The surface this antibody Fv covers on thiol reductase thioredoxin from Streptococcus iniae has two sides. One is a helix rich in lysine and arginine, flanked by two isoleucines near the N-terminus. The other is a serine-bearing loop that runs into a second helix and carries acidic groups. The light chain (LC) lies mostly over the first, and the heavy chain (HC) mostly over the second.

Target sequence: MSIEAIFQAFTPVNMDQMETLLQKEELILFVGRLSCPYCRKFAPKLQQASLSQKKEVYFLDSEDLAYFDDIQAFRHQFGMTTVPALLVKHQGSLDLVCDSSMTLSEIEKRLAI

Starting design: VH: EVQLVESGGGLIQPGGSLRLSCAASGFTFSDYYFSWVRQAPGKGLEWVSVISKGSDTYYADSVKGRFTISRDNSKNTLYLQMSSLRAEDTAVYYCARHYSNPFDYWGQGTMVTVSS VL: DIQMTQSPFTLSASVGDRVTITCRASQSVYFLLNWYQQKPGKAPKLLIYAADTLQSGVPSRFSGSESGTDFTLTISSLQPEDFATYYCQQDFSDVYTFGQGTKVEIK

A model of the two together, with the target as the first chain:
């Protein structure tokens, strides 16, 4: 499976949808971009974890020019200083990790909650 | 300059215990993941254990239940506590820093010999 | 565990030869495959990560490639300092398995 196919396996979102997504009780959001080497290393592990944990992962493309200013404000609001960023919402509680070094098992644990 | 220096190796009898240390300098220790990798005399490399920035740990099946990896960020030091040592644990033990995932810097290793 | 099978185990070559070492993963590791060089009595040194990306300071005669689960390290023109043992290693899963190694010897 190509890296492009891996990114396409996530559910794409844009900033028009983000307020509604953040109201969900459960949310797994990947913020990144296909051109980022760290995101390209992270995405295959995230896809495998989404399959093994049976969880839907949403993807916000940080290079989406149509929403550039909105994306920067969103990232600033949540402290997403680097990509890849993984935002997990569970029972109203938000957990953010900006860590391209996460192991497959670490990602699986975060998705399992 | 990035430096990793292992210590604590030596000769130990089967069933014994030993603690290895890896002193780090030249970078912000708390920002990195670390692994122990071992190499038996004349053999290939075998990954032993990893510890994350947040102190989550993972182990090779061959050492689970016997070895414990830990870190002390205030001392810039990585540890490997080894117990129930066996002859097949005889190896040079390297500490290695992760660059995202690849092991970009390695120490020079410390020798552990498990022999009667 | 993901098994990494290297071939050949030993390779004899002359200075100036083109050297090719292969590594096969037992399952997909995507491009999350690294190559290390180790000289006798020394620690391993990272050469290539993410299948084809040279680590800083590594000479351009080294290159990496992938096709499915098959990975190749190539040295375009072998130099005296390249006689060493080479290891592949996957970092897709937490069990960071290494290949058995390929020793490159002088012919």
């Amino acid at each position: 499976m190509s890296i492009e196919a891996i990114f396409q396996a996530f559910t794409p979102v844009n900033m028009d949808q983000m307020e509604t997504l953040l109201q969900k009780e459960e949310l797994i959001l990947f913020v990144g971009r296909l051109s980022c080497p760290y995101c390209r290393k992270f995405a295959p592990k995230l896809q495998q974890a989404s399959l093994s944990q049976k969880k839907e992962v949403y993807f916000l493309d940080s290079e989406d020019l149509a929403y550039f200013d909105d994306i920067q404000a969103f990232r600033h609001q949540f402290g997403m200083t680097t990509v890849p960023a993984l935002l997990v919402k569970h029972q109203g509680s938000l957990d953010l990790v900006c860590d391209s070094s996460m192991t497959l098992s670490e990602i699986e644990k975060r998705l399992a909650i | 300059e990035v430096q990793l220096v292992e210590s604590g190796g030596g000769l130990i009898q089967p069933g014994g215990s030993l603690r290895l240390s890896c002193a780090a300098s030249g970078f912000t220790f708390s920002d990195y993941y670390f692994s122990w990798v071992r190499q038996a005399p004349g053999k290939g490399l075998e990954w032993v254990s990893v510890i994350s920035k947040g102190s989550d740990t993972y182990y090779a099946d061959s050492v689970k239940g016997r070895f414990t990896i830990s870190r002390d960020n205030s001392k810039n030091t990585l540890y490997l506590q080894m117990s129930s040592l066996r002859a097949e644990d005889t190896a040079v033990y390297y500490c290695a820093r992760h660059y995202s995932n690849p092991f970009d810097y390695w120490g020079q290793g410390t020798m552990v010999t498990v022999s009667s | 565990d993901i098994q990494m099978t290297q071939s050949p185990f030993t390779l004899s070559a002359s200075v100036g030869d083109r050297v090719t070492i292969t590594c096969r993963a037992s399952q997909s590791v995507y491009f999350l495959l690294n190559w290390y060089q180790q000289k006798p009595g020394k620690a391993p040194k990272l050469l290539i990560y993410a299948a084809d990306t040279l680590q800083s300071g590594v000479p351009s005669r080294f290159s990496g490639s992938e096709s499915g689960t098959d990975f190749t390290l190539t040295i375009s023109s072998l130099q005296p300092e390249d006689f060493a043992t080479y290891y592949c290693q996957q970092d897709f899963s937490d069990v960071y398995t290494f290949g058995q190694g390929t020793k490159v010897e002088i012919k």

Numbering is sequential along each chain. Binder residues carry HC or LC, and all others belong to the target. Nothing here is measured in a lab: both the structures and the effect of each swap are computed predictions. Each round starts from the parent sequence, the best design so far, and is judged against it.

If we dropped HC S100D/LC S93T from the panel, would we miss a better binder? No, predicted binding declines. HC Asp100 rests against Tyr38 as the serine does and adds a backbone hydrogen bond to Lys41, while LC Thr93 loses a faint touch on Leu104. HC Tyr99 gains contacts, but HC Asn101 loses its hydrogen bond to Lys45. Neither swap can be blamed alone, and the pair is set aside.

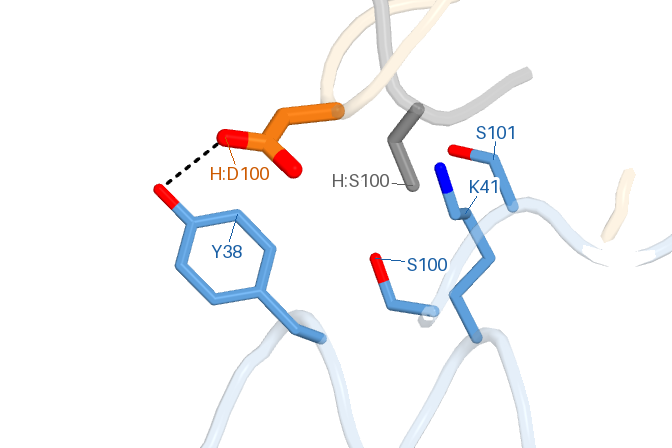
HC S100D, with the old side chain gray, the new one orange, and target Tyr38, Lys41, Ser100 and Ser101 blue. Here and below, any dashes link polar atoms that lie close in one sampled model; a bond that most other predictions lack is treated as absent in the text.

What happens to binding if we go with LC L32K? It is predicted to get far weaker. LC Leu32, in CDR-L1, lies against Lys41 and Lys45, and with lysine there the complex cannot be modelled reliably. A positive charge beside two others is the likely problem, and the parent sequence stands.

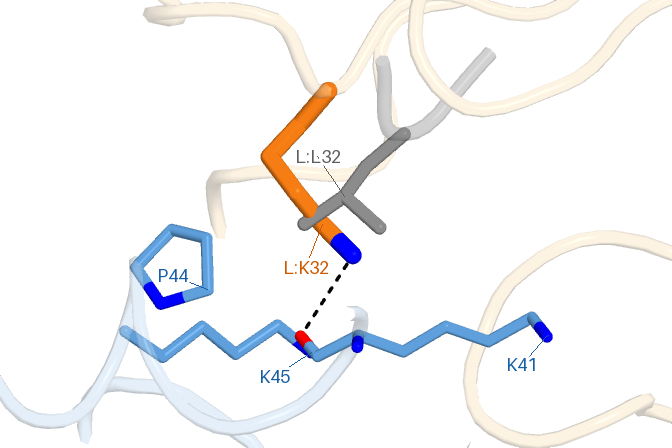
LC L32K beside target Lys41, Pro44 and Lys45.

Would you expect LC F92L to help this binder engage the target? No, modelled engagement seems unaffected. At this CDR-L3 position, leucine keeps the phenylalanine's contacts with Lys45, Gln48 and Leu104 but misses Pro44. A smaller hydrophobic side chain apparently does much the same job, so LC Phe92 stays.

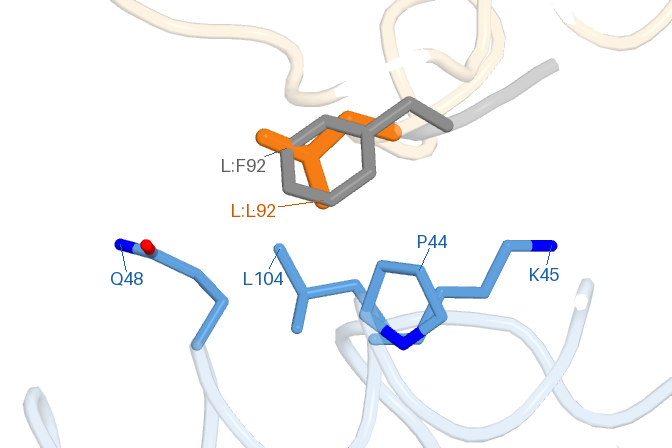
LC F92L with target Pro44, Lys45, Gln48 and Leu104.

Is HC Y58L bad news for binding? Yes, very bad news in the prediction. HC Tyr58, in CDR-H2, covers Ser105 and Glu106 and hydrogen bonds to the Glu106 backbone. The leucine variant yields no trustworthy placement, perhaps because it lacks both the broad ring and the hydroxyl. The tyrosine remains.

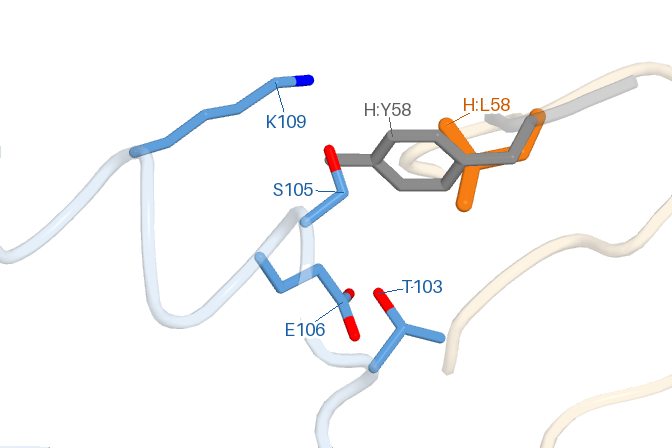
HC Y58L near target Thr103, Ser105, Glu106 and Lys109.

What is the verdict on HC P102E/LC S93T: tighter, looser or the same? Tighter, as computed. HC Pro102, in CDR-H3, only grazes Lys41, whereas glutamate forms a salt bridge with it. LC Asp91 now pairs with that lysine too, and LC position 93 brushes Leu104 either way. Charge pairing is the plausible explanation, though neither swap is tested alone. Both enter the parent sequence.

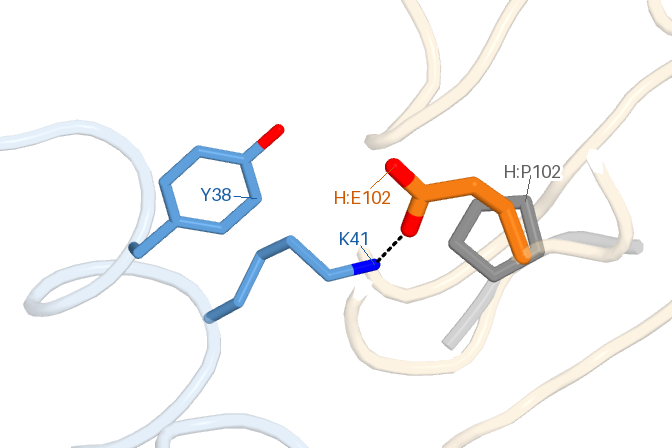
HC P102E with target Tyr38 and Lys41.

Would leaving out LC F31Y mean missing a better binder? No, it is predicted to bind about the same. LC Phe31, in CDR-L1, now lies against Ile3, Arg40 and Pro44, and tyrosine keeps only Ile3. Those other contacts may be worth little, or may be offset as LC Leu32 reaches Pro44. The swap is not kept.

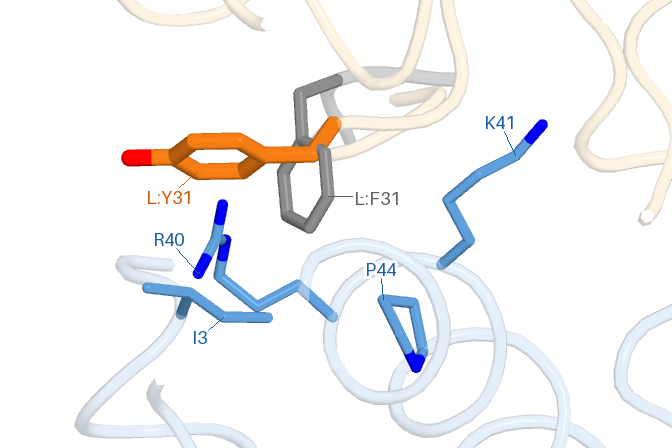
LC F31Y among target Ile3, Arg40, Lys41 and Pro44.

How does binding respond to LC D94L? It weakens sharply in the prediction. LC Asp94, in CDR-L3, hydrogen bonds to Thr103 and Ser105 and to the backbone of Leu104 and Ser105. Aspartate suits the start of a helix, where backbone NH groups need partners. Leucine cannot accept those bonds, which probably explains why no dependable complex emerges. The aspartate stays.

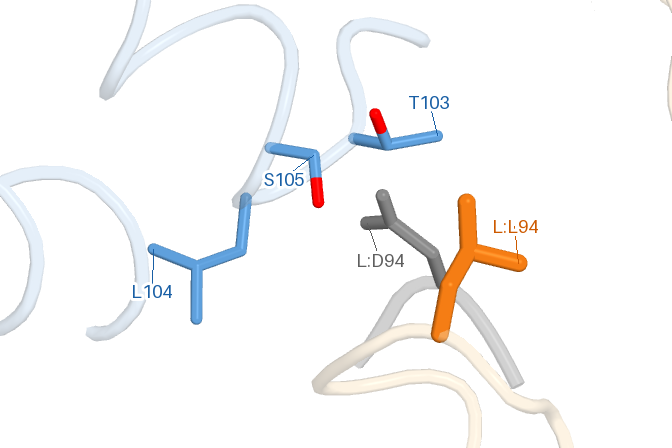
LC D94L at target Thr103, Leu104 and Ser105.

Should LC F31M help the binder engage? Yes, it is expected to help, and it joins the parent sequence. Methionine only skims Ile3 and Arg40, where the ring sits against both and Pro44. Elsewhere, hydrogen bonds form from LC Tyr49 to Tyr38 and from the HC Ser100 backbone to Lys41, while bonds to Lys45 and Thr103 disappear. A flexible side chain may let its neighbours settle, but the contacts do not clearly explain the gain.

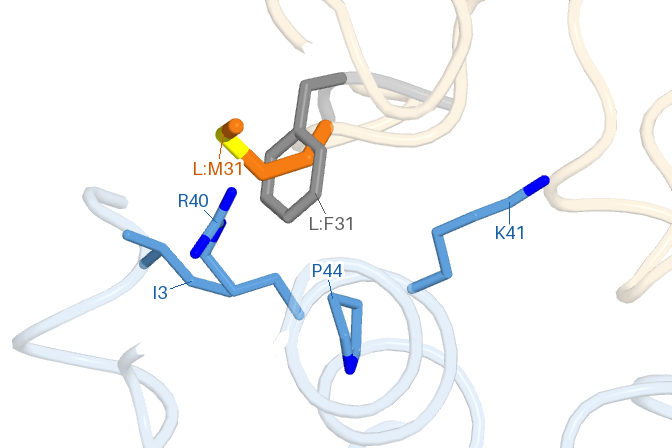
LC F31M among target Ile3, Arg40, Lys41 and Pro44.

Does HC N101S spell bad news for binding? No, the prediction is good news. HC Asn101, in CDR-H3, touches target Ser101 and bonds to its backbone. The shorter serine hydrogen bonds to Lys41 instead, while the HC Ser100 backbone lets go of that lysine. A small hydroxyl may fit better among the polar groups around Lys41. The swap is carried forward.

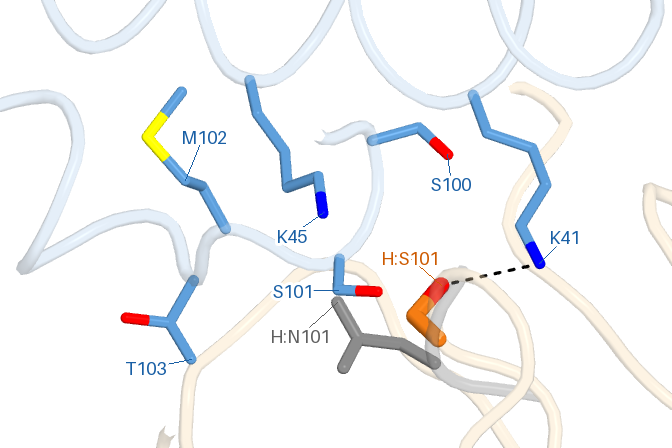
HC N101S with target Lys41, Lys45 and the loop from Ser100 to Thr103.

Tighter, looser or the same with LC Y96H? About the same, by prediction. LC Tyr96, in CDR-L3, hardly reaches Thr103, and histidine finds no consistent partner. The position seems peripheral to the interface, and the parent sequence is unchanged.

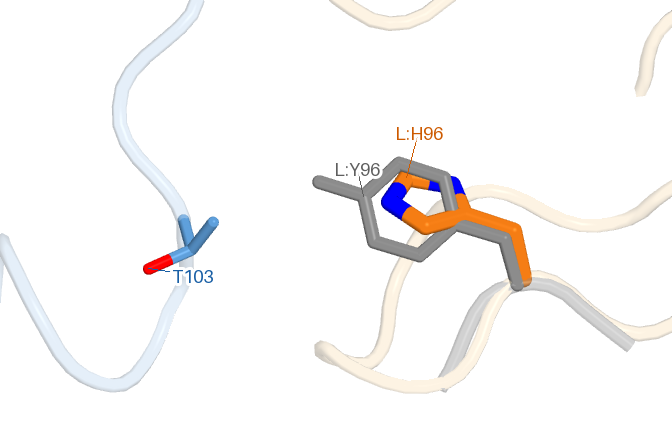
LC Y96H near target Thr103.

If LC Y30L came off the panel, would a better binder go with it? No, drop it, because predicted binding declines. Leucine meets Ile6 and Pro44 just as this CDR-L1 tyrosine does, but LC Met31 loses Ile3 and LC Tyr49 loses its bond to Tyr38. The larger ring may hold the light chain in a more favourable position.

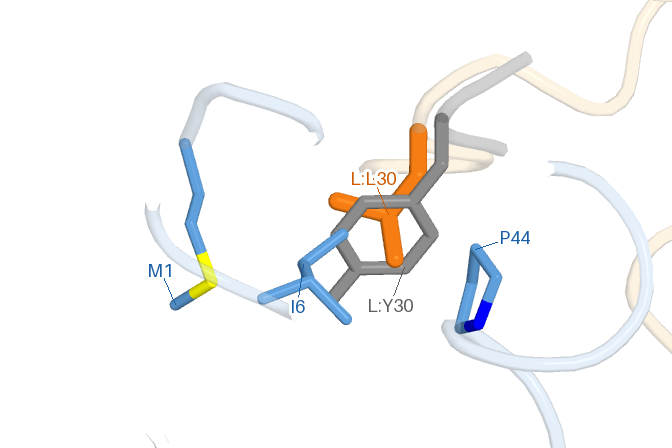
LC Y30L beside target Met1, Ile6 and Pro44.

What does LC F92Q do to binding? Modelled binding gets weaker, so the swap is left behind. Glutamine makes a hydrogen bond to Gln48 but gives up the ring's packing against Pro44, Lys45 and Gln48. Since leucine is tolerated here, nonpolar coverage appears to matter more than aromaticity.

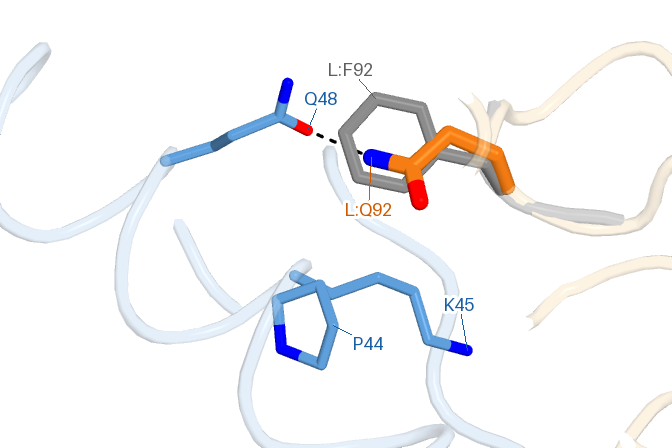
LC F92Q with target Pro44, Lys45 and Gln48.

Would you expect HC S100M to aid engagement? No, it is predicted to hinder it badly. HC Ser100, in CDR-H3, now hydrogen bonds to target Ser100 and, through its backbone, to target Ser101. Methionine leans on Tyr38 and target Ser100 but makes neither bond. With aspartate also part of a weaker design, this spot seems to prefer something small, polar and neutral. Serine stays.

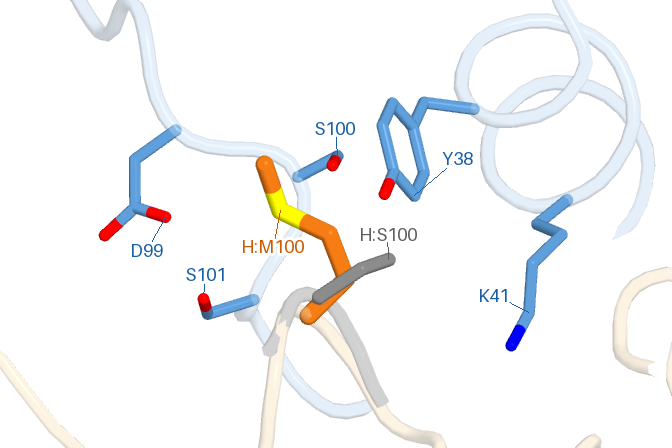
HC S100M with target Tyr38, Lys41, Asp99, Ser100 and Ser101.

Is LC D91S bad news for this binder? Yes, computed binding falls. LC Asp91, in CDR-L3, forms a salt bridge with Lys41, while serine merely brushes Lys45. HC Ser101 also loses its bond to Lys41, although HC Ser100 gains one. A neutral hydrogen bond apparently cannot replace the charge pair, so the aspartate is retained.

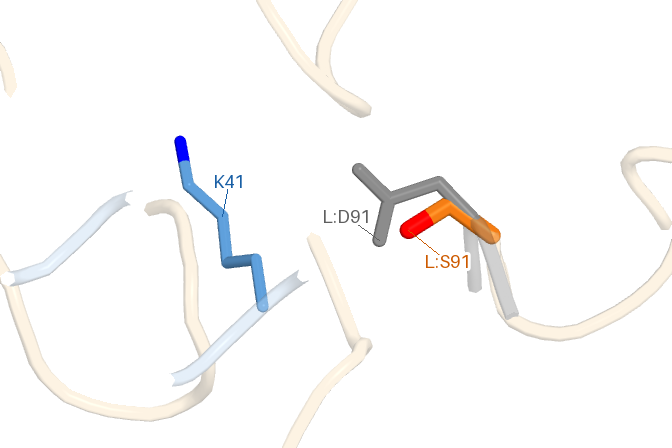
LC D91S beside target Lys41.

Does LC Y30Q make binding tighter, looser or the same? Looser, in the prediction. Glutamine keeps the tyrosine's contact with Pro44 but loses Ile6. Taken with the leucine result, this suggests that the nonpolar patch prefers a broad ring, and LC Tyr30 remains.

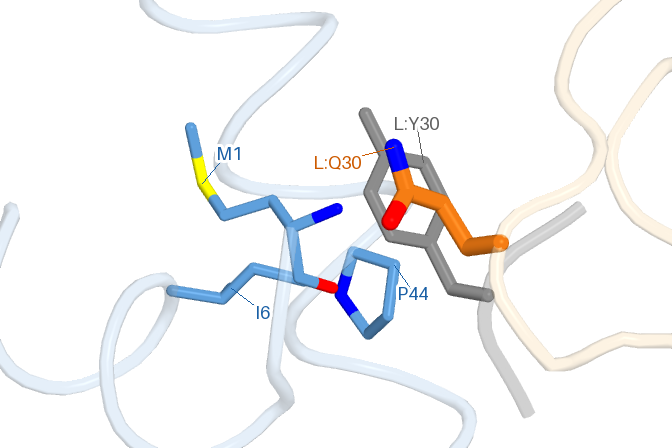
LC Y30Q beside target Met1, Ile6 and Pro44.

Would dropping LC L32G mean missing a better binder? Yes, keep it, because predicted binding improves. Leucine presses against Lys41, Pro44 and Lys45, whereas glycine scarcely meets Lys41. In exchange, LC Met31 settles against Arg40 and the LC Asp91 backbone regains a hydrogen bond to Lys45, though contacts with Met102 and Tyr38 are lost elsewhere. Removing bulk may let the loops fit the helix better. It also suggests that lysine's trouble here comes from its charge or length rather than from losing leucine.

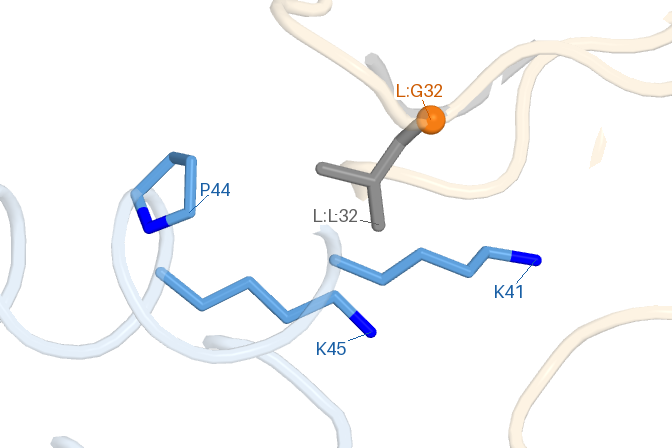
LC L32G beside target Lys41, Pro44 and Lys45.

The best design overall carries HC N101S/P102E and LC F31M/L32G/S93T. Its interface is confidently modelled, and it is predicted to bind far better than the starting design.

Final design: VH: EVQLVESGGGLIQPGGSLRLSCAASGFTFSDYYFSWVRQAPGKGLEWVSVISKGSDTYYADSVKGRFTISRDNSKNTLYLQMSSLRAEDTAVYYCARHYSSEFDYWGQGTMVTVSS VL: DIQMTQSPFTLSASVGDRVTITCRASQSVYMGLNWYQQKPGKAPKLLIYAADTLQSGVPSRFSGSESGTDFTLTISSLQPEDFATYYCQQDFTDVYTFGQGTKVEIK

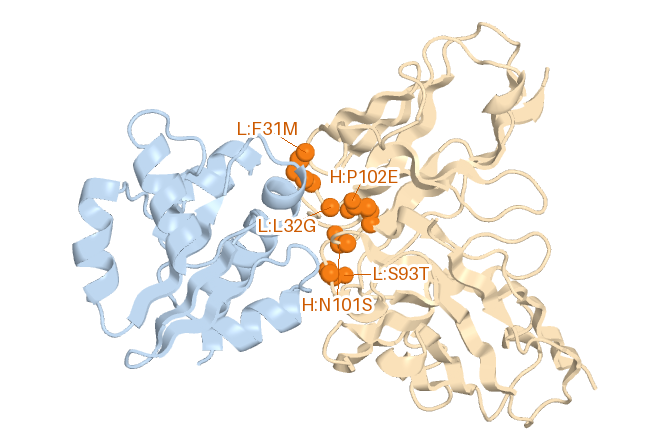
The whole final complex, with the target pale blue, the binder pale orange, and side chains that differ from the start as orange spheres.

So what does this target want? Along the basic helix, the predictions favour acidic and small polar partners for Lys41, namely HC Glu102, LC Asp91 and HC Ser101. They also favour an aromatic ring at LC 30 over Ile6 and Pro44, a hydrophobic side chain at LC 92, flexible methionine at LC 31 and glycine at LC 32.

Across the loop and second helix, they favour serine at HC 100, tyrosine at HC 58, and aspartate at LC 94 to bond with the helix's first turn. HC Lys53 pairs with Asp99 and HC Tyr33 bonds to Glu106, though no round tests either. The changes to avoid, going by these predictions, are a positive charge facing Lys41 and Lys45, glutamine at the packing positions LC 30 and LC 92, and greasy replacements for the hydrogen-bonding side chains at HC 58, HC 100 and LC 94.